The starting design is an 88-residue helical minibinder that sits with its second and third helices against the DUF427 domain-containing protein from Goekera deserti. All structures and binding outcomes here are computed, not measured.

Target sequence: MTTARWNGTVIAESDDIVTVEGNAYFPRESVVGDVLRPSATTSHCPWKGEASYFSLEVDGKTNTDAVWTYDAPKDAAAEITGRLAFWKGVEVS

Starting binder: GNEFERILGEIPEEEFMKIVKSAYIMMRRDKGLAGFKLDSEKNVEIFLNYFLEYLREDYGVEDEKVLERFERLFREKKEEIIKELKNQ

On binder helix 2, S22, I25 and M26 lie against target strand residues S43, H44, C45 and Y53. Binder R29 reaches the target's aromatic Y53, W68, Y70 and W87, while D30 hydrogen-bonds to target N23. Binder R28 and loop residue A34 also meet target W87. From helix 3, Y54 hydrogen-bonds to the backbone of target H44, and D58 and Y59 rest on target P46. Each round mutates the parent sequence, meaning the best binder so far.

Round 1 is mutant S22Q/R28Q/A34N/Y59W; predicted target binding is greatly diminished. In the parent sequence, S22 hydrogen-bonds to the backbone of target H44, and the other three touch target W87 or P46. Larger side chains may crowd these sites, but the mutant has no reliable pose to confirm it.

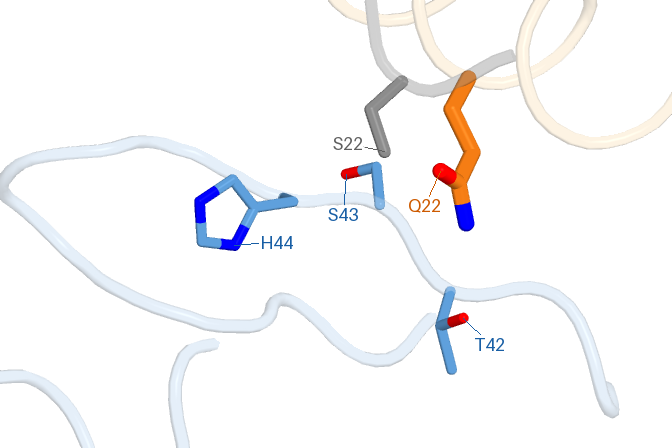
S22Q beside target T42, S43 and H44, with the old side chain gray, the new one orange and target residues blue. Throughout, dashed lines are the polar contacts of just the one model drawn; the discussion ignores those that don't recur across predictions.

In round 2, with R29K/Y54F in place, the binder is expected to bind far worse. Lysine lacks the flat guanidinium group with which R29 can bond to both target Y53 and Y70, and phenylalanine lacks the hydroxyl for the target H44 backbone. This round cannot separate the two.

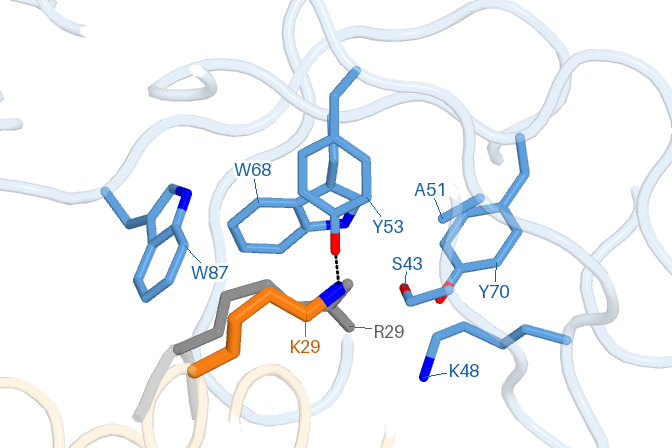
R29K among target Y53, W68, Y70 and W87.

Round 3's S22H/R29M renders the binder far less potent in the prediction. Methionine keeps length but cannot replace arginine's hydrogen bonds, and histidine may be too large for serine's place against target S43 and H44.

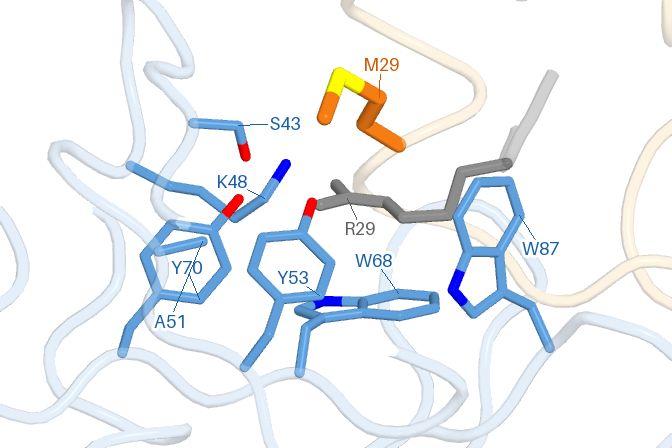
R29M among target Y53, W68, Y70 and W87.

Carrying I25K/R29Y/A34Y/Y59A, the round 4 design is predicted to be a much weaker binder. It puts a charge where I25 meets target Y53, adds rings near target W87 and removes the ring lying on target P46. Any of these could explain why no clear binding mode emerges.

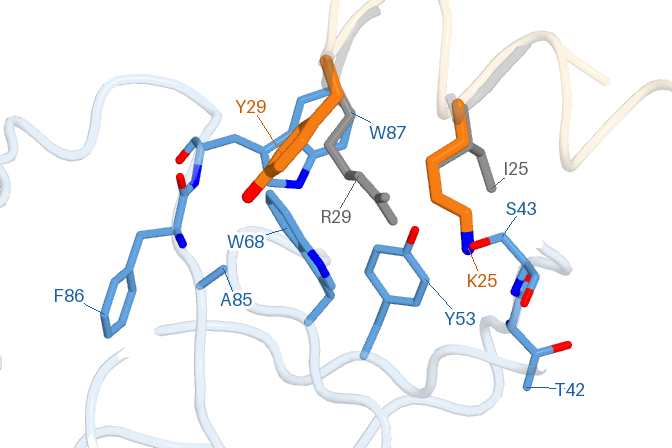
R29Y and I25K, overlaid on the parent pose, near target S43, Y53, W68 and W87.

After F4Y/M26I in round 5, the binder is predicted to bind tighter. On helix 1, F4 has no lasting target contact, whereas Y4 rests on target P46 and hydrogen-bonds to its backbone and to target K74. I26 keeps methionine's contact with target C45. The added hydroxyl is a plausible cause, though neither mutation is tested alone. Both enter the parent sequence.

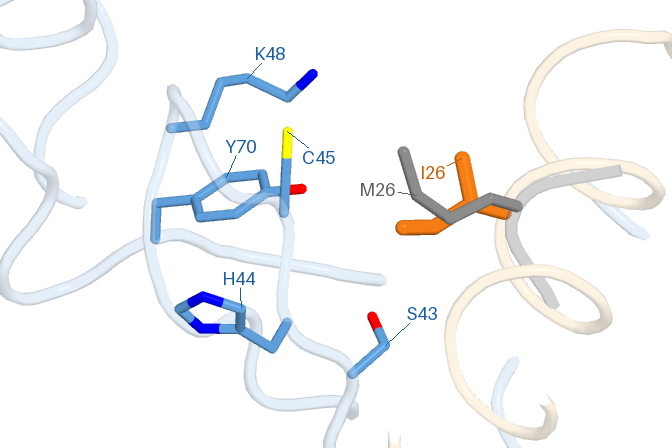
M26I beside target S43, H44 and C45.

Round 6 is mutant Y4L/D30A/Y54D/D58E; modelled binding is sharply diminished. The side chains that hydrogen-bond to target P46, K74, N23 and H44 are all replaced. Two aromatic rings also leave target P46, whose nonpolar surface probably suits aspartate poorly.

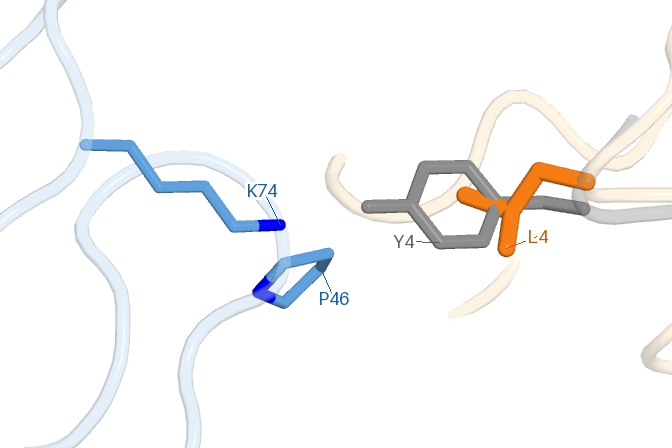
Y4L, overlaid on the parent pose, near target P46 and K74.

With I26H/R28K in round 7, expected binding stays about the same. H26 trades contact with target C45 for a hydrogen bond to target E21, and K28 only grazes target W87. Binder R29 and D58 gain bonds to target S43 and W47, respectively. Meanwhile Y4 loses its packing on target P46 and its bond to K74, and Y54 its bond to target H44. Gains and losses may cancel, and the parent sequence stands.

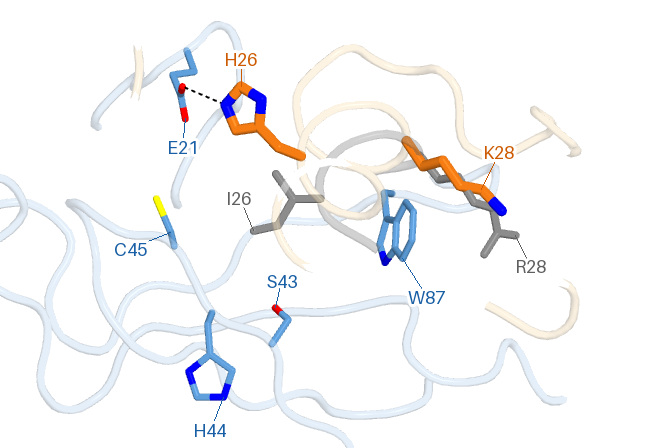
I26H and R28K with target E21, C45 and W87.

In round 8, I19V/Y54F makes the binder more potent, as modelled. F54 gives up the hydrogen bond to target H44 but still leans on target P46, so that bond appears dispensable. Binder position 19 has no stable target contact before or after. The contacts do not explain the gain. Both mutations are carried forward.

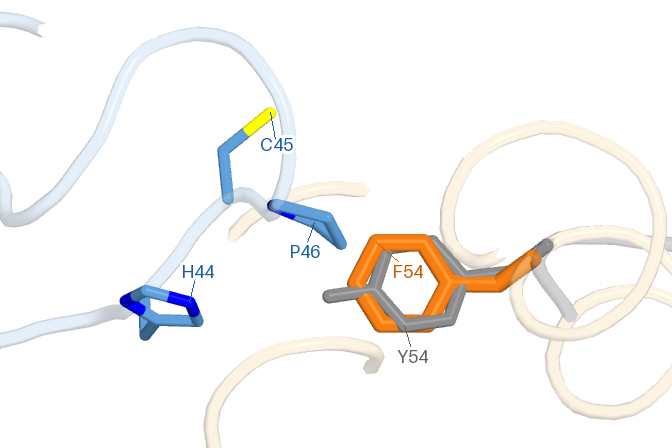
Y54F beside target H44, C45 and P46.

Carrying Y4F/D30E/A34M/Y59L in round 9, the binder is computed to be much weaker than the parent sequence. Glutamate could push negative charge closer to target E21, and methionine could crowd target W87 and K88. The Y4 hydroxyl and Y59 ring also vanish from around target P46.

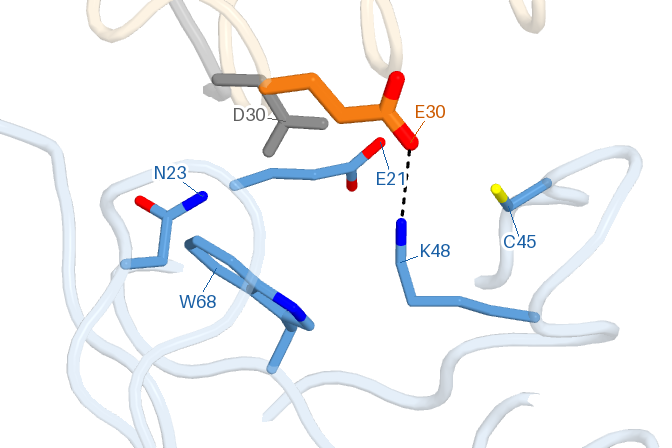
D30E near target E21, N23 and K48.

After R28K/R29M in round 10, predicted binding is far looser. Since R28K is tolerated in round 7, albeit with a different partner, the likelier cause is the loss of R29 and its hydrogen bonds to target Y53 and Y70.

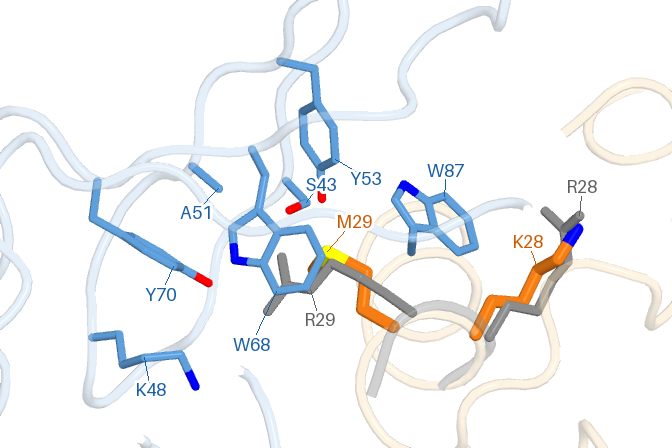
R29M and R28K, overlaid on the parent pose, with target Y53, W68, Y70 and W87.

Round 11 is mutant S22K/I25V/R29V/D30W; computed binding falls steeply. Valine is probably too short to reach the target tyrosines as R29 does, and bulky residues replace the small ones that bond to target H44 and N23. No dependable pose shows which matters most.

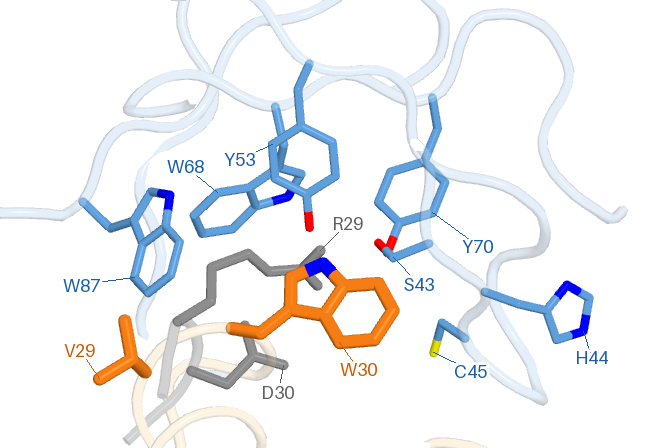
R29V and D30W near target C45, Y53, W68 and Y70.

With R29L/D30H in round 12, the binder is expected to bind much worse. Leucine could lie against the target's aromatic rings but offers their hydroxyls no partner. Histidine removes a possible repulsion with target E21, yet may forfeit D30's bond to target N23.

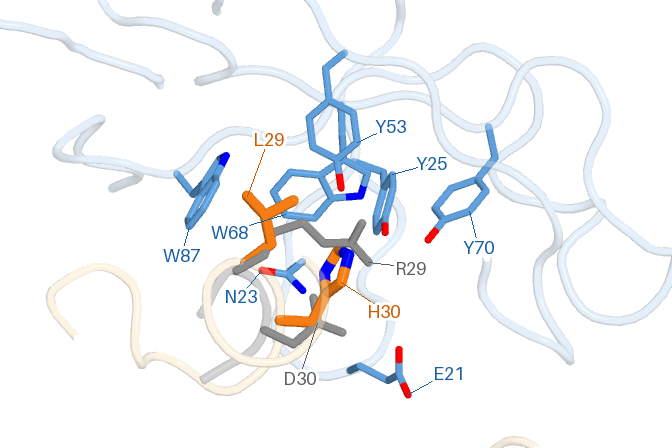
R29L and D30H, overlaid on the parent pose, near target E21, N23, Y53 and Y70.

Round 13's Y4F/Y24W is predicted to leave the binder less potent than the parent sequence. F4 loses tyrosine's hold on target P46 and K74, and binder I25 shifts from target S43 to W87. Position 24 makes no consistent target contact either way. This suggests that the Y4 hydroxyl helps here, although W24 could act indirectly.

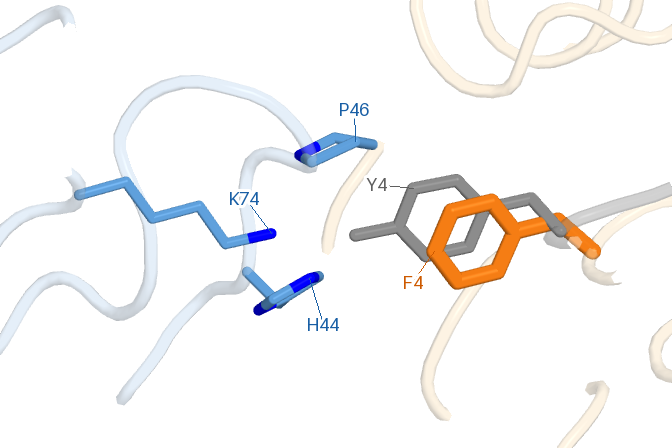
Y4F beside target H44, P46 and K74.

Carrying R28Q/R29F/A34F/D58W, the round 14 design is modelled as a far weaker binder. Residues 28, 29 and 34, which surround target W87, change together, and a large indole replaces aspartate at target P46. Extra rings apparently do not compensate for the lost arginines and may simply not fit.

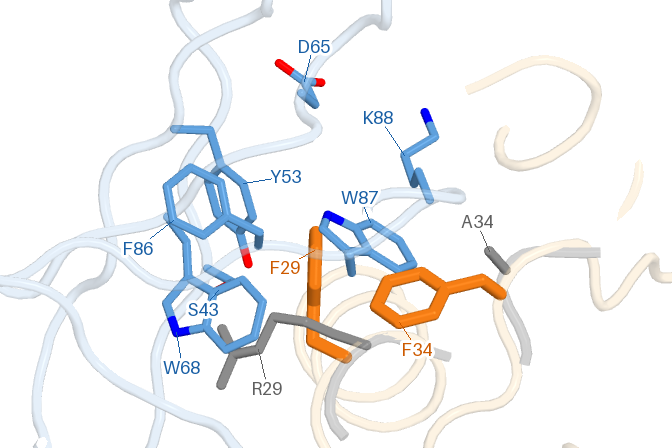
R29F and A34F, overlaid on the parent pose, near target Y53, W68, W87 and K88.

After S22Q/D58W/Y59L/Q88N in round 15, the binder is expected to bind much more loosely. R29 is retained, so it seems insufficient by itself. Binder Q88 only brushes target T41, which makes disruption at target H44 (by Q22) or P46 (by W58 and L59) the more plausible explanation.

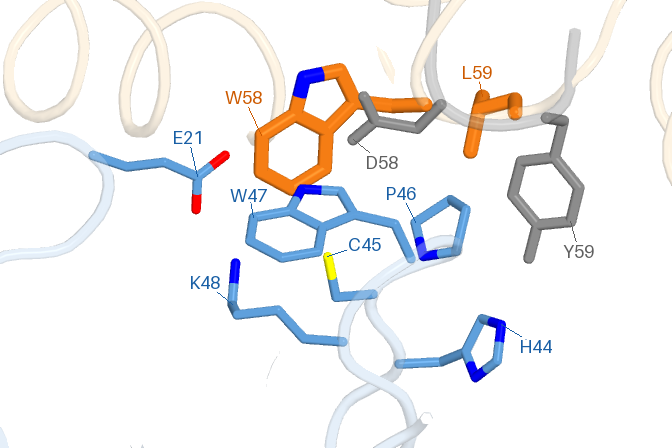
D58W and Y59L beside target H44, P46 and W47.

Round 16 is mutant I25M/R28N; predicted binding is greatly diminished. Flexible methionine replaces a branched side chain against target S43 and Y53, and asparagine may be too short to cover target W87 as arginine does. Either could be responsible.

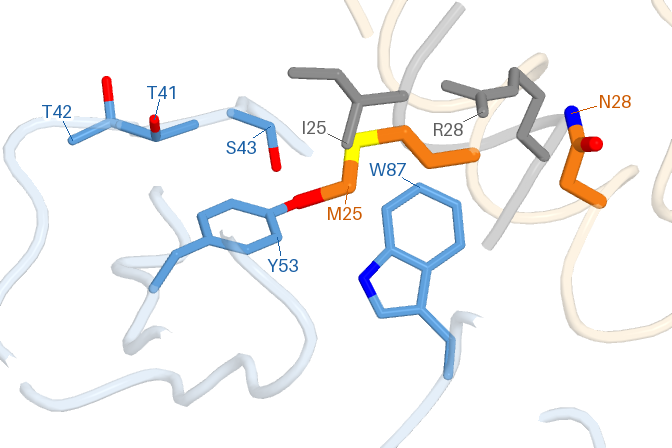
I25M and R28N with target S43, Y53 and W87.

With R28E/R29K in round 17, computed binding is far worse. The charge beside target W87 is reversed, and lysine again stands in for R29. Together with round 2, whose Y54F is tolerated in round 8, this suggests that position 29 needs more than a positive charge.

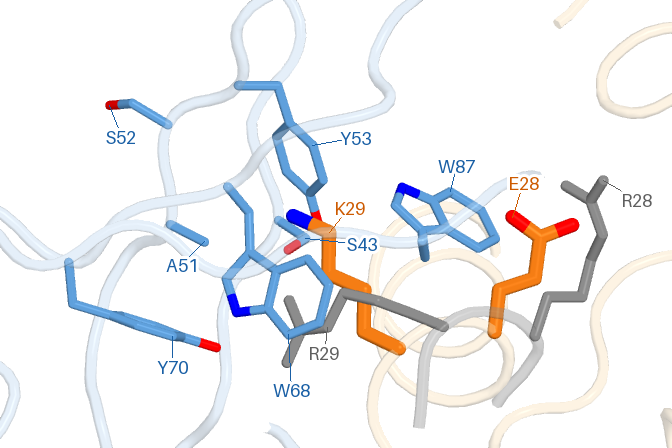
R29K and R28E, overlaid on the parent pose, with target Y53, W68, Y70 and W87.

In round 18, I26R/R29A/F54W/Q88H renders the binder far less potent in the model. Alanine would leave R29's aromatic site empty, while a long, charged arginine replaces isoleucine at target C45. Without a trustworthy pose, these effects cannot be separated from those of W54 and H88.

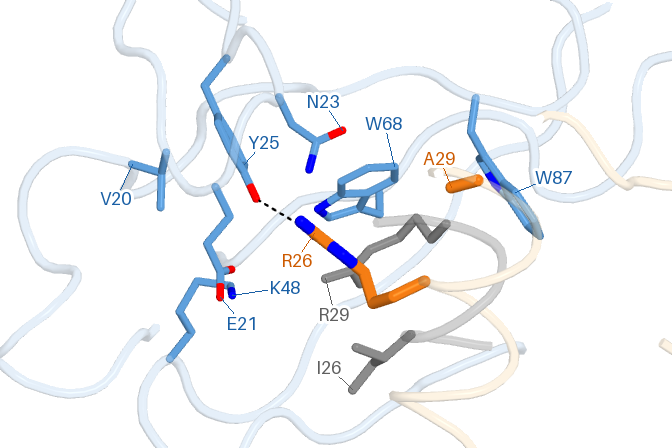
R29A and I26R near target E21, N23, K48, W68 and W87.

Carrying I11N/F54M/D58S/R69K in round 19, the binder is predicted to be stronger than the parent sequence. S58 keeps contact with target P46 using a smaller, uncharged side chain, which may suit proline better. However, M54 no longer engages that proline, binder Y4 loses its contacts with target P46 and K74, and positions 11 and 69 still make no lasting contact. The contacts leave the gain unexplained. All four mutations are kept.

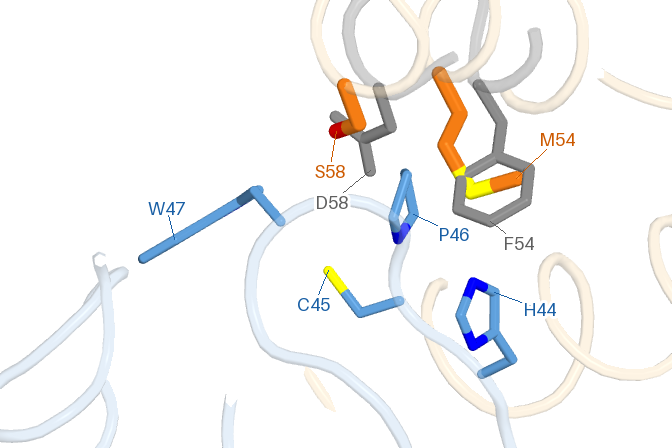
D58S and F54M beside target H44, C45, P46 and W47.

The best design overall is that of round 19, which differs from the start by F4Y/I11N/I19V/M26I/Y54M/D58S/R69K. It is predicted to bind far better than the starting design, with a confidently modelled interface.

Final binder: GNEYERILGENPEEEFMKVVKSAYIIMRRDKGLAGFKLDSEKNVEIFLNYFLEMLRESYGVEDEKVLEKFERLFREKKEEIIKELKNQ

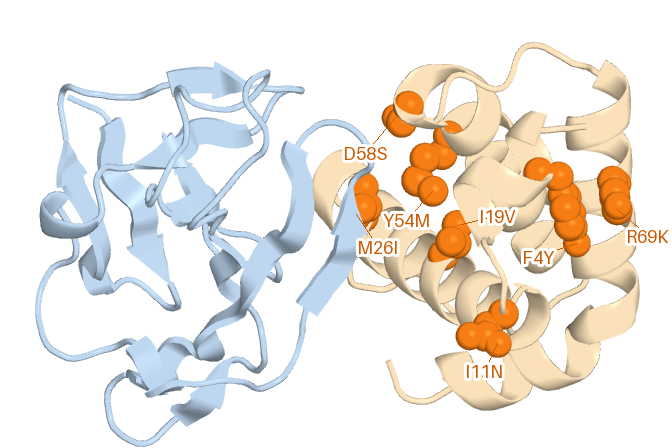
The final complex, with the target pale blue, the binder pale orange and side chains that differ from the start as orange spheres.

The predictions favor a binder that anchors helix 2 with arginine at position 29, hydrogen-bonding to target Y53 and Y70 and lying against W68 and W87, despite the like charge of nearby target K48. Every replacement tried accompanies a large predicted loss, though none is made alone. Around it they favor a small serine at 22 for the target H44 backbone, branched hydrophobic residues at 25 and 26 for target Y53 and C45, and aspartate at 30 for target N23. Target W87 appears to suit a long basic residue at 28 and a small alanine at 34. Histidine at 26 with lysine at 28 is tolerated. All these preferences are inferred from combined mutations.

Around target P46 the predictions allow more freedom. The best design covers it with S58 and Y59, position 54 needs neither a hydroxyl nor a ring, and Y4 seems helpful in earlier designs although its contacts do not persist. Every predicted gain leaves binder positions 22, 25, 28, 29, 30, 34 and 59 unchanged. The changes to avoid, on this evidence, are replacing R29, adding bulk at 22, 34 or 58, and putting a short or acidic residue at 28.